Q: How can a binder grip a strand whose backbone needs hydrogen bonds, beside greasy side chains and a charged arginine? That is the problem posed by this site on a bacterial CopG family transcriptional regulator, and the binder is a nanobody.

Target sequence: MEKRIGVVGIIVENRLENAPKVNAILSHHASMILGRMGIPDRERDLGLIALVIEGTTDEIGALTGKLGALPGVTVKTALAPPKGEKKK

Starting nanobody, numbered sequentially: QVQLQESGGGTVQPGGSLKLSCSAAPEIISDKRSVGWFRQAPGQEREFVAGIRGLGGSTYYADSVKGRFTISRDNAMNAVYLQMNSVKAEDTAVYYCAAFAAFNFDFDEDDAFYWGQGTQVTVSS

The predicted pose of the binder on its target:
């Protein structure tokens, strides 16, 4: 299967409850995560996480689907064009 | 079971040396992972000690250990080491290794994917 590269943005509300769950999911998928940065916003009770990822669409969907199923967790993904496509 | 394993802890006299090791399966400690050493003394928060980035191999040290500790990587052994020289009483702690993405900004422990169980280092005369 073709690997895709992209970025994933994650906003974590209710940090006390959700941060451990989010981290467990990210650790399960760590092999596809090339870069990770997390920043807390304690005033808004939010966690902000940015990922650089590389995986098949199935692998990316598994990661983002698990994260998005958590109440209070927002996930957005941007993928580069598929490998082998050229812009003329 | 994807765990980091620390070893090499023990008792050492002030001014002495110890070498800690952190090893795991190849996919966990490869040249594509950053690895950090942290320590926690009783009643203290866990603190960063030293880190080695993936790609490029840049090293970073807490001010309290600069010039005394050296972090290194052996990709053939899938291991990262912490050479502790000129140890002091304040170096007494449980030492942990943690694995990160290849790209990370500051070895923030909340960004670690995997942790070891820790190895005790005790500096006593």
């Amino acid at each position: 299967m073709e690997k895709r590269i992209g970025v994933v943005g994650i906003i974590v509300e209710n940090r006390l409850e959700n941060a451990p769950k989010v981290n467990a999911i990210l650790s399960h998928h760590a092999s596809m995560i090339l870069g990770r940065m997390g920043i807390p916003d304690r005033e808004r009770d939010l966690g902000l996480i940015a990922l650089v990822i590389e995986g098949t669409t199935d692998e990316i969907g598994a990661l983002t689907g698990k994260l998005g199923a958590l109440p209070g967790v927002t996930v957005k993904t941007a993928l580069a064009p598929p490998k082998g496509e050229k812009k003329k | 079971q994807v765990q980091l394993q620390e070893s090499g802890g023990g008792t050492v006299q002030p001014g002495g040396s110890l070498k800690l090791s952190c090893s795991a399966a190849p996919e966990i400690i490869s040249d594509k992972r950053s690895v950090g050493w942290f320590r926690q003394a009783p009643g203290q928060e866990r603190e960063f000690v030293a880190g080695i980035r993936g790609l490029g191999g840049s090293t970073y040290y807490a001010d309290s250990v600069k010039g005394r500790f050296t972090i290194s990587r052996d990709n053939a052994m899938n291991a990262v080491y912490l050479q502790m020289n000129s140890v002091k009483a304040e170096d007494t702690a449980v030492y942990y290794c943690a694995a990160f993405a290849a790209f990370n900004f500051d070895f923030d422990e909340d960004d670690a994917f995997y942790w070891g169980q820790g190895t005790q280092v005790t500096v006593s005369s």

A: The nanobody's CDR3 loop runs along the target's strand from Leu34 to Gly38 and reaches a helix bearing Leu26, Ser27, Ala30 and Ser31. All structures and binding effects here are predictions, not measurements. Mutated residues are always the nanobody's, in CDR3 unless noted, and their partners are the target's. Each variant is compared with the reference, the best design so far.

Q: Phe103 makes backbone hydrogen bonds with Leu34 and Arg36, while Tyr114 bonds to Ser27's backbone and rests on Ala30. What about phenylalanine 103 to asparagine with tyrosine 114 to glutamine?

A: The pair is predicted to weaken binding, and no reliable pose emerges. Losing nonpolar surface may be responsible, at either position.

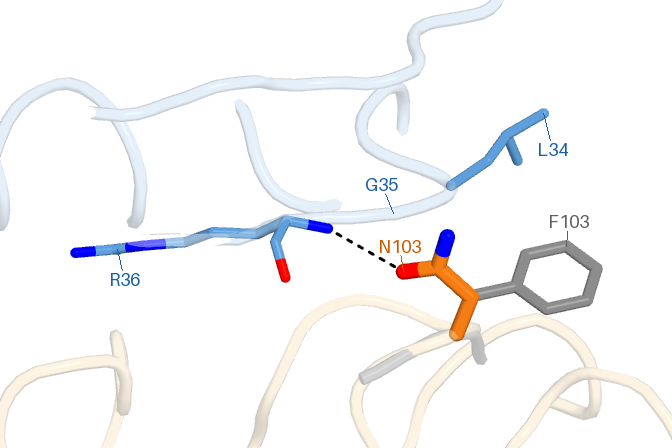
Phenylalanine 103 to asparagine near Leu34, Gly35 and Arg36, with the old side chain gray, the new one orange and target residues blue. The close-ups each come from a single predicted structure, whose polar contacts are dashed; only those that persist from model to model count as bonds in the text.

Q: Asp111 forms a salt bridge with Arg36 and bonds to Gly38's backbone. What does aspartate 111 to glutamate do?

A: Predicted affinity falls, and the pose is uncertain. The charge is unchanged, so the extra carbon probably misplaces the carboxylate.

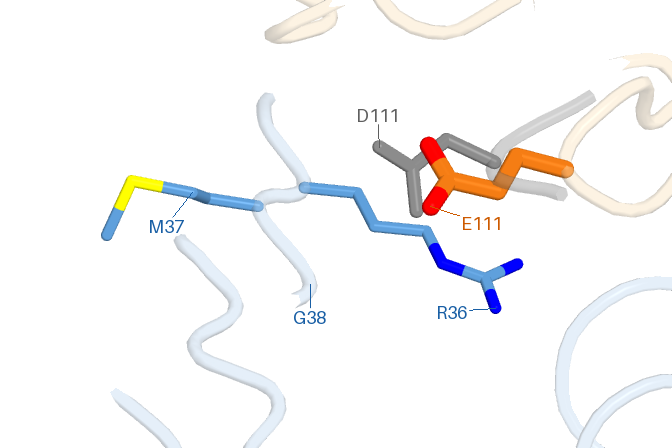
Aspartate 111 to glutamate beside Arg36, Met37 and Gly38.

Q: Ala112 only grazes Asn23, Ser27 and Arg36. And alanine 112 to glycine?

A: The variant is predicted to bind more weakly, with no dependable pose. Such faint contacts explain little, though glycine may loosen the loop.

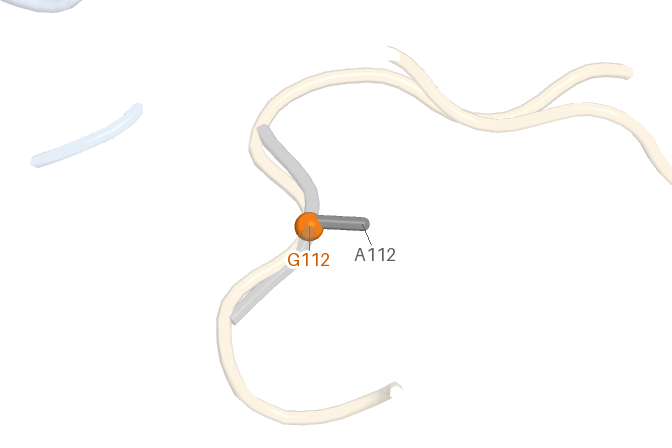
Alanine 112 to glycine, with no target residue near enough to draw.

Q: Phe113 nestles against Leu26, Ser27, Ala30, Ile33 and Arg36, its backbone bonding to Ser27. How does phenylalanine 113 to leucine fare?

A: Predicted affinity drops, and the placement is doubtful. Leucine is hydrophobic too, but perhaps too small to span helix and strand.

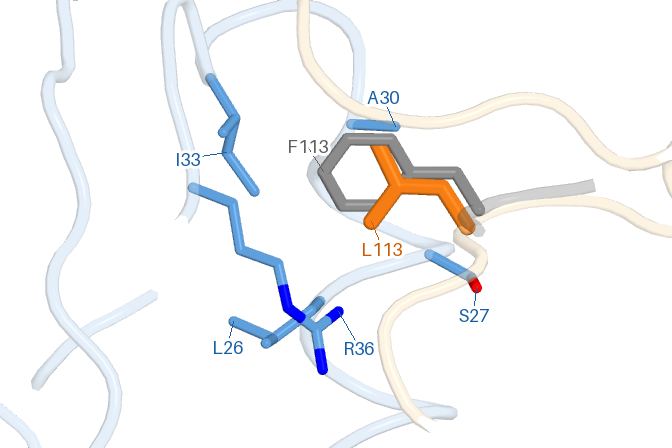
Phenylalanine 113 to leucine among Leu26, Ser27, Ala30, Ile33 and Arg36.

Q: Ala102 and Asp110 use their backbones to bond with Leu34 and Arg36, respectively. What follows from alanine 102 to methionine with aspartate 110 to tryptophan?

A: Together they are predicted to strengthen binding, making this the reference. Both bonds persist, Trp110 lies against Arg15, Ala19, Gly38, Gly47 and Ile49, and the nanobody's Phe103 now presses on Leu34. Added burial plausibly helps, though neither mutation is tested alone.

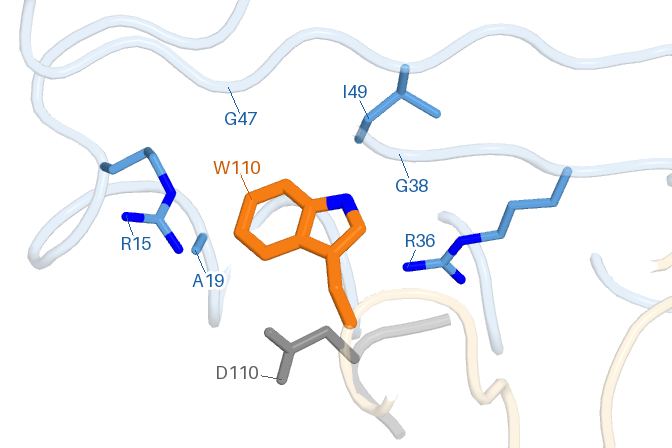
Aspartate 110 to tryptophan with Arg15, Ala19, Arg36, Gly38, Gly47 and Ile49.

Q: Ala101 sits on Gly35, and Asp111 now touches Met37 as well as Arg36 and Gly38. What of alanine 101 to isoleucine with aspartate 111 to glutamate?

A: Predicted affinity falls sharply, leaving no credible pose. Glutamate was already unfavorable alone, and isoleucine may also crowd the strand.

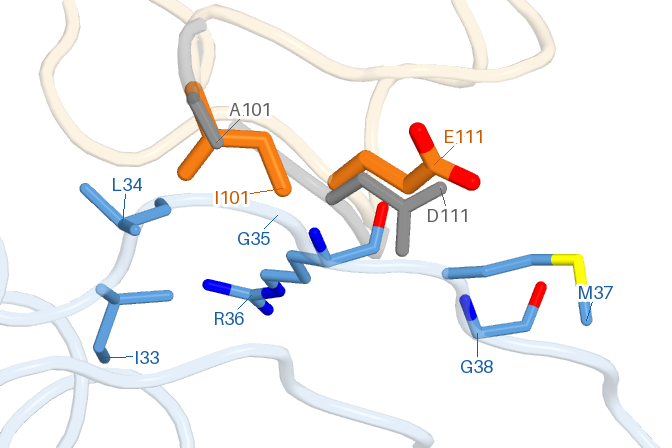
Alanine 101 to isoleucine and aspartate 111 to glutamate, overlaid on the earlier pose along Ile33 to Gly38.

Q: Trp110 covers the patch around Ile49, Asp111 pairs with Arg36, and Phe113 lies by Leu26 and Ile33. Suppose we combine tryptophan 110 to tyrosine, aspartate 111 to tryptophan and phenylalanine 113 to glutamate?

A: This variant is predicted to bind far more weakly, and its pose is unresolved. Removing the salt bridge or placing a charge among nonpolar residues could each be costly.

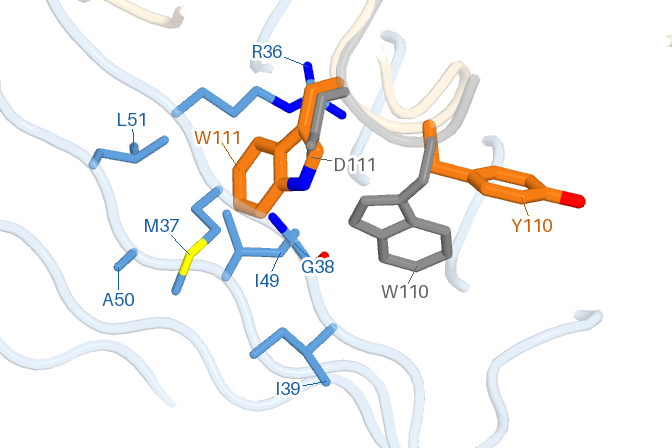
Tryptophan 110 to tyrosine and aspartate 111 to tryptophan, overlaid on the earlier pose near Arg36, Gly38 and Ile49.

Q: With the same contacts at stake for Trp110 and Asp111, what about tryptophan 110 to leucine and aspartate 111 to tyrosine?

A: They are predicted to weaken binding greatly, with no trustworthy pose. Leucine offers less surface, and tyrosine presumably cannot mimic a compact carboxylate.

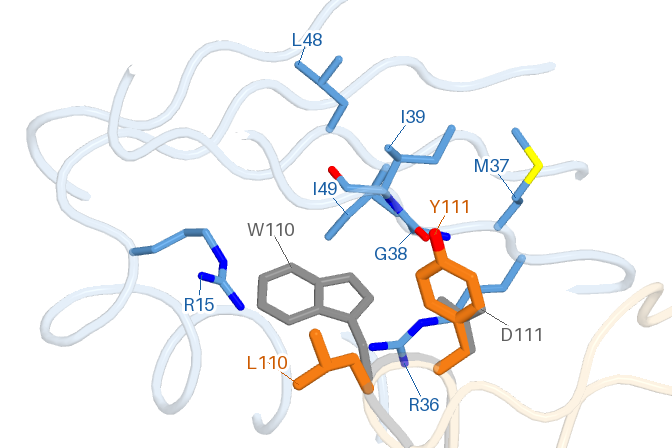
Tryptophan 110 to leucine and aspartate 111 to tyrosine, overlaid on the earlier pose near Arg15, Arg36 and Ile49.

Q: Tyr114 bonds to Ser27's backbone and leans on Ala30. What does tyrosine 114 to phenylalanine do?

A: Predicted affinity rises, and the mutation joins the reference. The hydrogen bond disappears while the ring stays on Ala30. That bond may not have repaid the cost of stripping water from the hydroxyl.

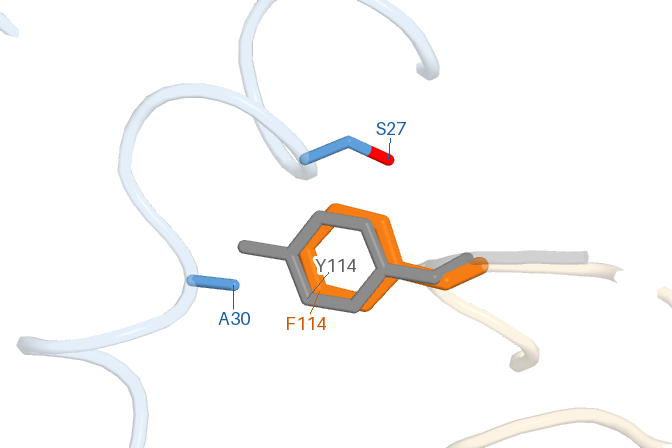
Tyrosine 114 to phenylalanine beside Ser27 and Ala30.

Q: Met102 pairs with Leu34 backbone to backbone. And methionine 102 to glycine?

A: The variant is predicted to bind more weakly. The bond survives, so contacts do not explain it; glycine's flexibility may make an extended strand costlier to hold.

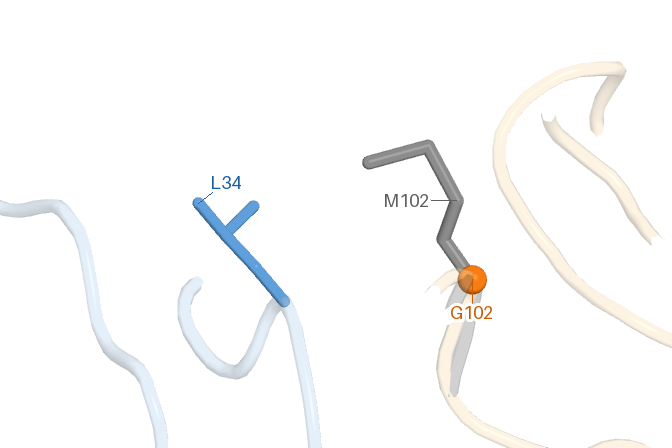
Methionine 102 to glycine beside Leu34.

Q: Phe103 both bonds to Leu34's backbone and packs against that residue. How does phenylalanine 103 to aspartate fare?

A: Predicted affinity plunges, and no convincing pose remains. A carboxylate is likely a poor neighbor for leucine, since it gives up water and gains no partner.

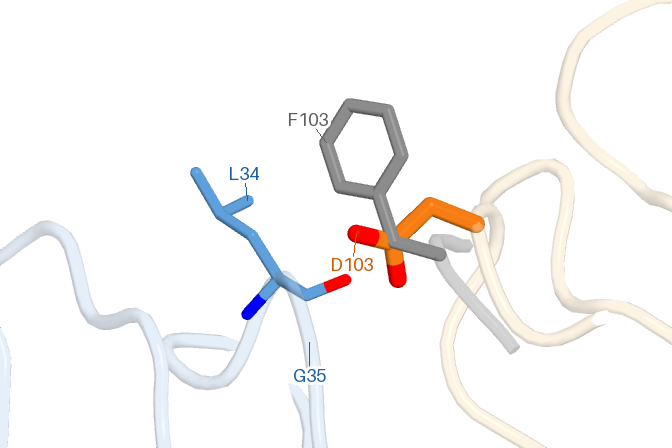
Phenylalanine 103 to aspartate, overlaid on the earlier pose near Leu34 and Gly35.

Q: Trp110 rests on Ala19, Gly38 and Ile49, and Phe114 on Ala30. What about tryptophan 110 to aspartate with phenylalanine 114 to tyrosine?

A: Restoring these starting residues is predicted to weaken binding. Tyr114 regains its bond to Ser27, while Asp110 keeps only the backbone bond to Arg36. Lost packing may contribute, but tyrosine alone was already less favorable.

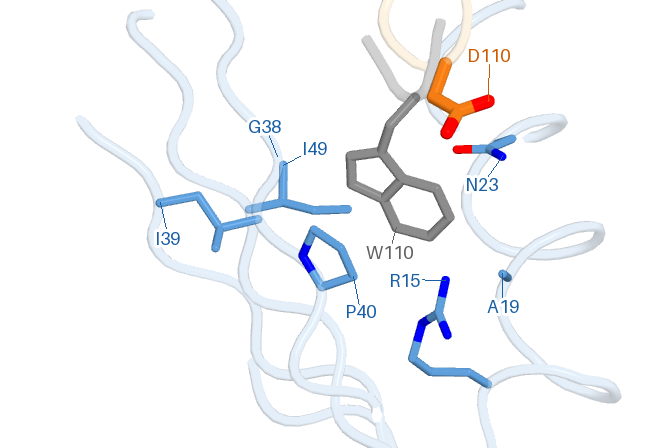
Tryptophan 110 to aspartate near Arg15, Ala19, Gly38 and Ile49.

Q: In CDR1, Arg33 now just brushes Ala30 and Ser31. Ala101 sits on Gly35, and Ala112 skims Arg36. What comes of arginine 33 to tyrosine, alanine 101 to serine and alanine 112 to valine?

A: The variant is predicted to bind much more weakly, with its position uncertain. Serine may bury a hydroxyl, or valine may distort the loop, but the effects cannot be separated.

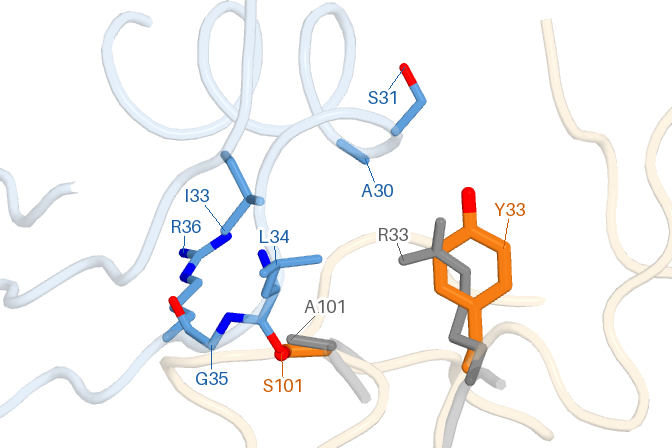
Arginine 33 to tyrosine and alanine 101 to serine, overlaid on the earlier pose near Ala30, Ser31 and Gly35.

Q: Ala101, Phe103 and Phe113 lie against Gly35, Leu34 and the patch around Leu26, respectively. What about alanine 101 to glycine, phenylalanine 103 to histidine and phenylalanine 113 to arginine?

A: Predicted affinity falls steeply, without a reliable pose. Each sacrifices nonpolar contact, and the new arginine might repel the target's Arg36.

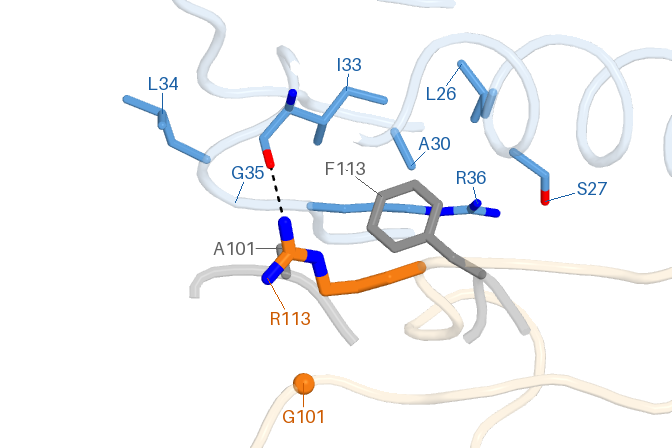
Alanine 101 to glycine and phenylalanine 113 to arginine near Leu26, Ala30, Gly35 and Arg36.

Q: Phe103 touches Leu34, while Asp111 lies against Arg36 and bonds to Gly38. And phenylalanine 103 to histidine with aspartate 111 to histidine?

A: The pair is predicted to weaken binding severely, and the pose is again doubtful. Histidine probably supplies neither phenylalanine's greasiness nor aspartate's charge.

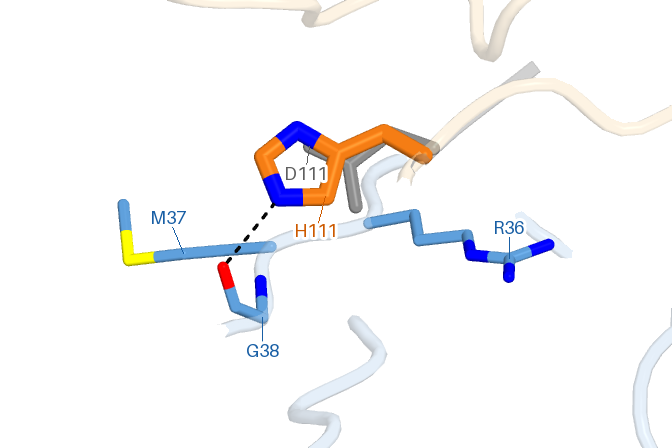
Aspartate 111 to histidine beside Arg36, Met37 and Gly38.

Q: Arg33 in CDR1 hardly reaches Ala30 and Ser31, and Phe103 holds Leu34. What about arginine 33 to phenylalanine with phenylalanine 103 to leucine?

A: This variant is predicted to bind far more tightly and becomes the reference. Phe33 settles on Ala30, and Leu103 keeps both the backbone bond and the packing with Leu34. The nanobody's Ala101 also reaches Leu34, and its Asn104 bonds to Arg36's backbone. The loop seems to seat better, though neither mutation can take sole credit.

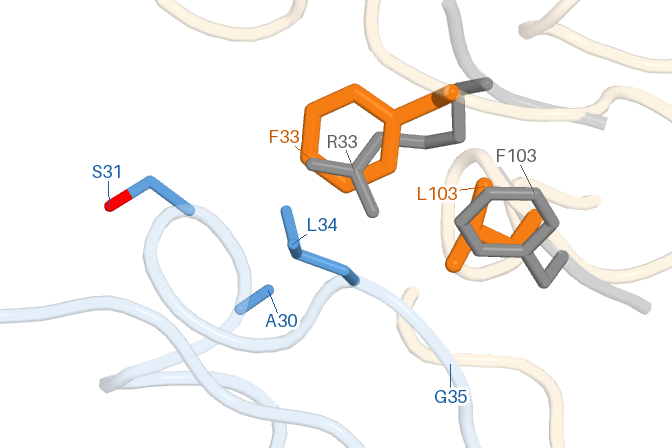
Arginine 33 to phenylalanine and phenylalanine 103 to leucine near Ala30, Ser31, Leu34 and Gly35.

Q: Lys32 in CDR1, Asp106 and Asp108 have no lasting target contacts. What follows from lysine 32 to arginine, aspartate 106 to asparagine and aspartate 108 to arginine?

A: Predicted affinity rises, so all three are kept. Arg32 merely grazes Ser31 and the others still have no steady partner, so contacts leave the gain unexplained.

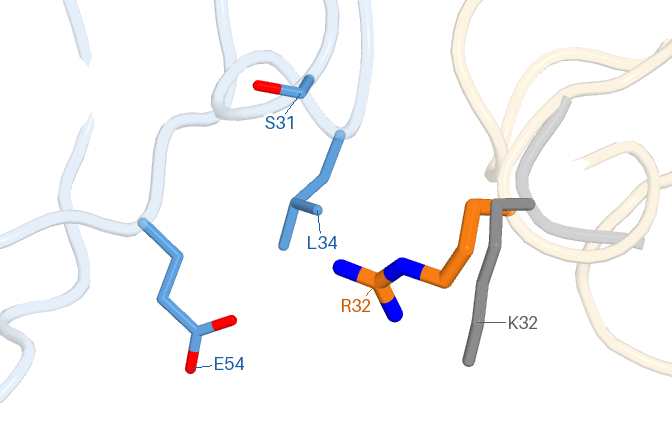
Lysine 32 to arginine near Ser31, Leu34 and Glu54.

Q: Which design is best overall?

A: That variant, which has a confidently modelled interface and is predicted to bind far more tightly than the start. It carries Arg32, Phe33, Met102, Leu103, Asn106, Arg108, Trp110 and Phe114.

Final sequence: QVQLQESGGGTVQPGGSLKLSCSAAPEIISDRFSVGWFRQAPGQEREFVAGIRGLGGSTYYADSVKGRFTISRDNAMNAVYLQMNSVKAEDTAVYYCAAFAMLNFNFREWDAFFWGQGTQVTVSS

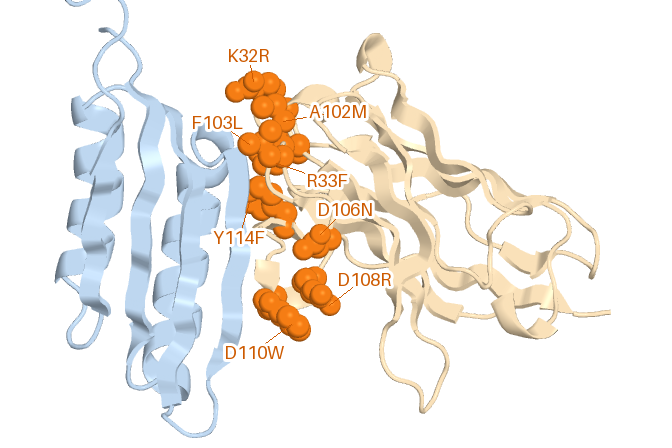
The final complex, with the target pale blue, the nanobody pale orange and side chains changed from the start as orange spheres.

Q: What does this target want from a binder?

A: The predictions favor a loop that hydrogen-bonds along the target's Leu34 to Gly38, using nanobody positions 102 to 104, 110 and 111, with nonpolar side chains around it. The best design has a small alanine at 101, methionine at 102, leucine at 103 and a broad tryptophan at 110. Its phenylalanines at 33, 113 and 114 cover the target's helix around Ala30. Position 111 favors the short, acidic aspartate beside the target's Arg36, even over glutamate.

The predictions disfavor glycine at 102 or 112, a smaller side chain at 113 and a hydroxyl on the ring at 114. Polar or charged residues at 103 and 113, and rings at 111, also look best avoided, although most appear only in combination with other mutations.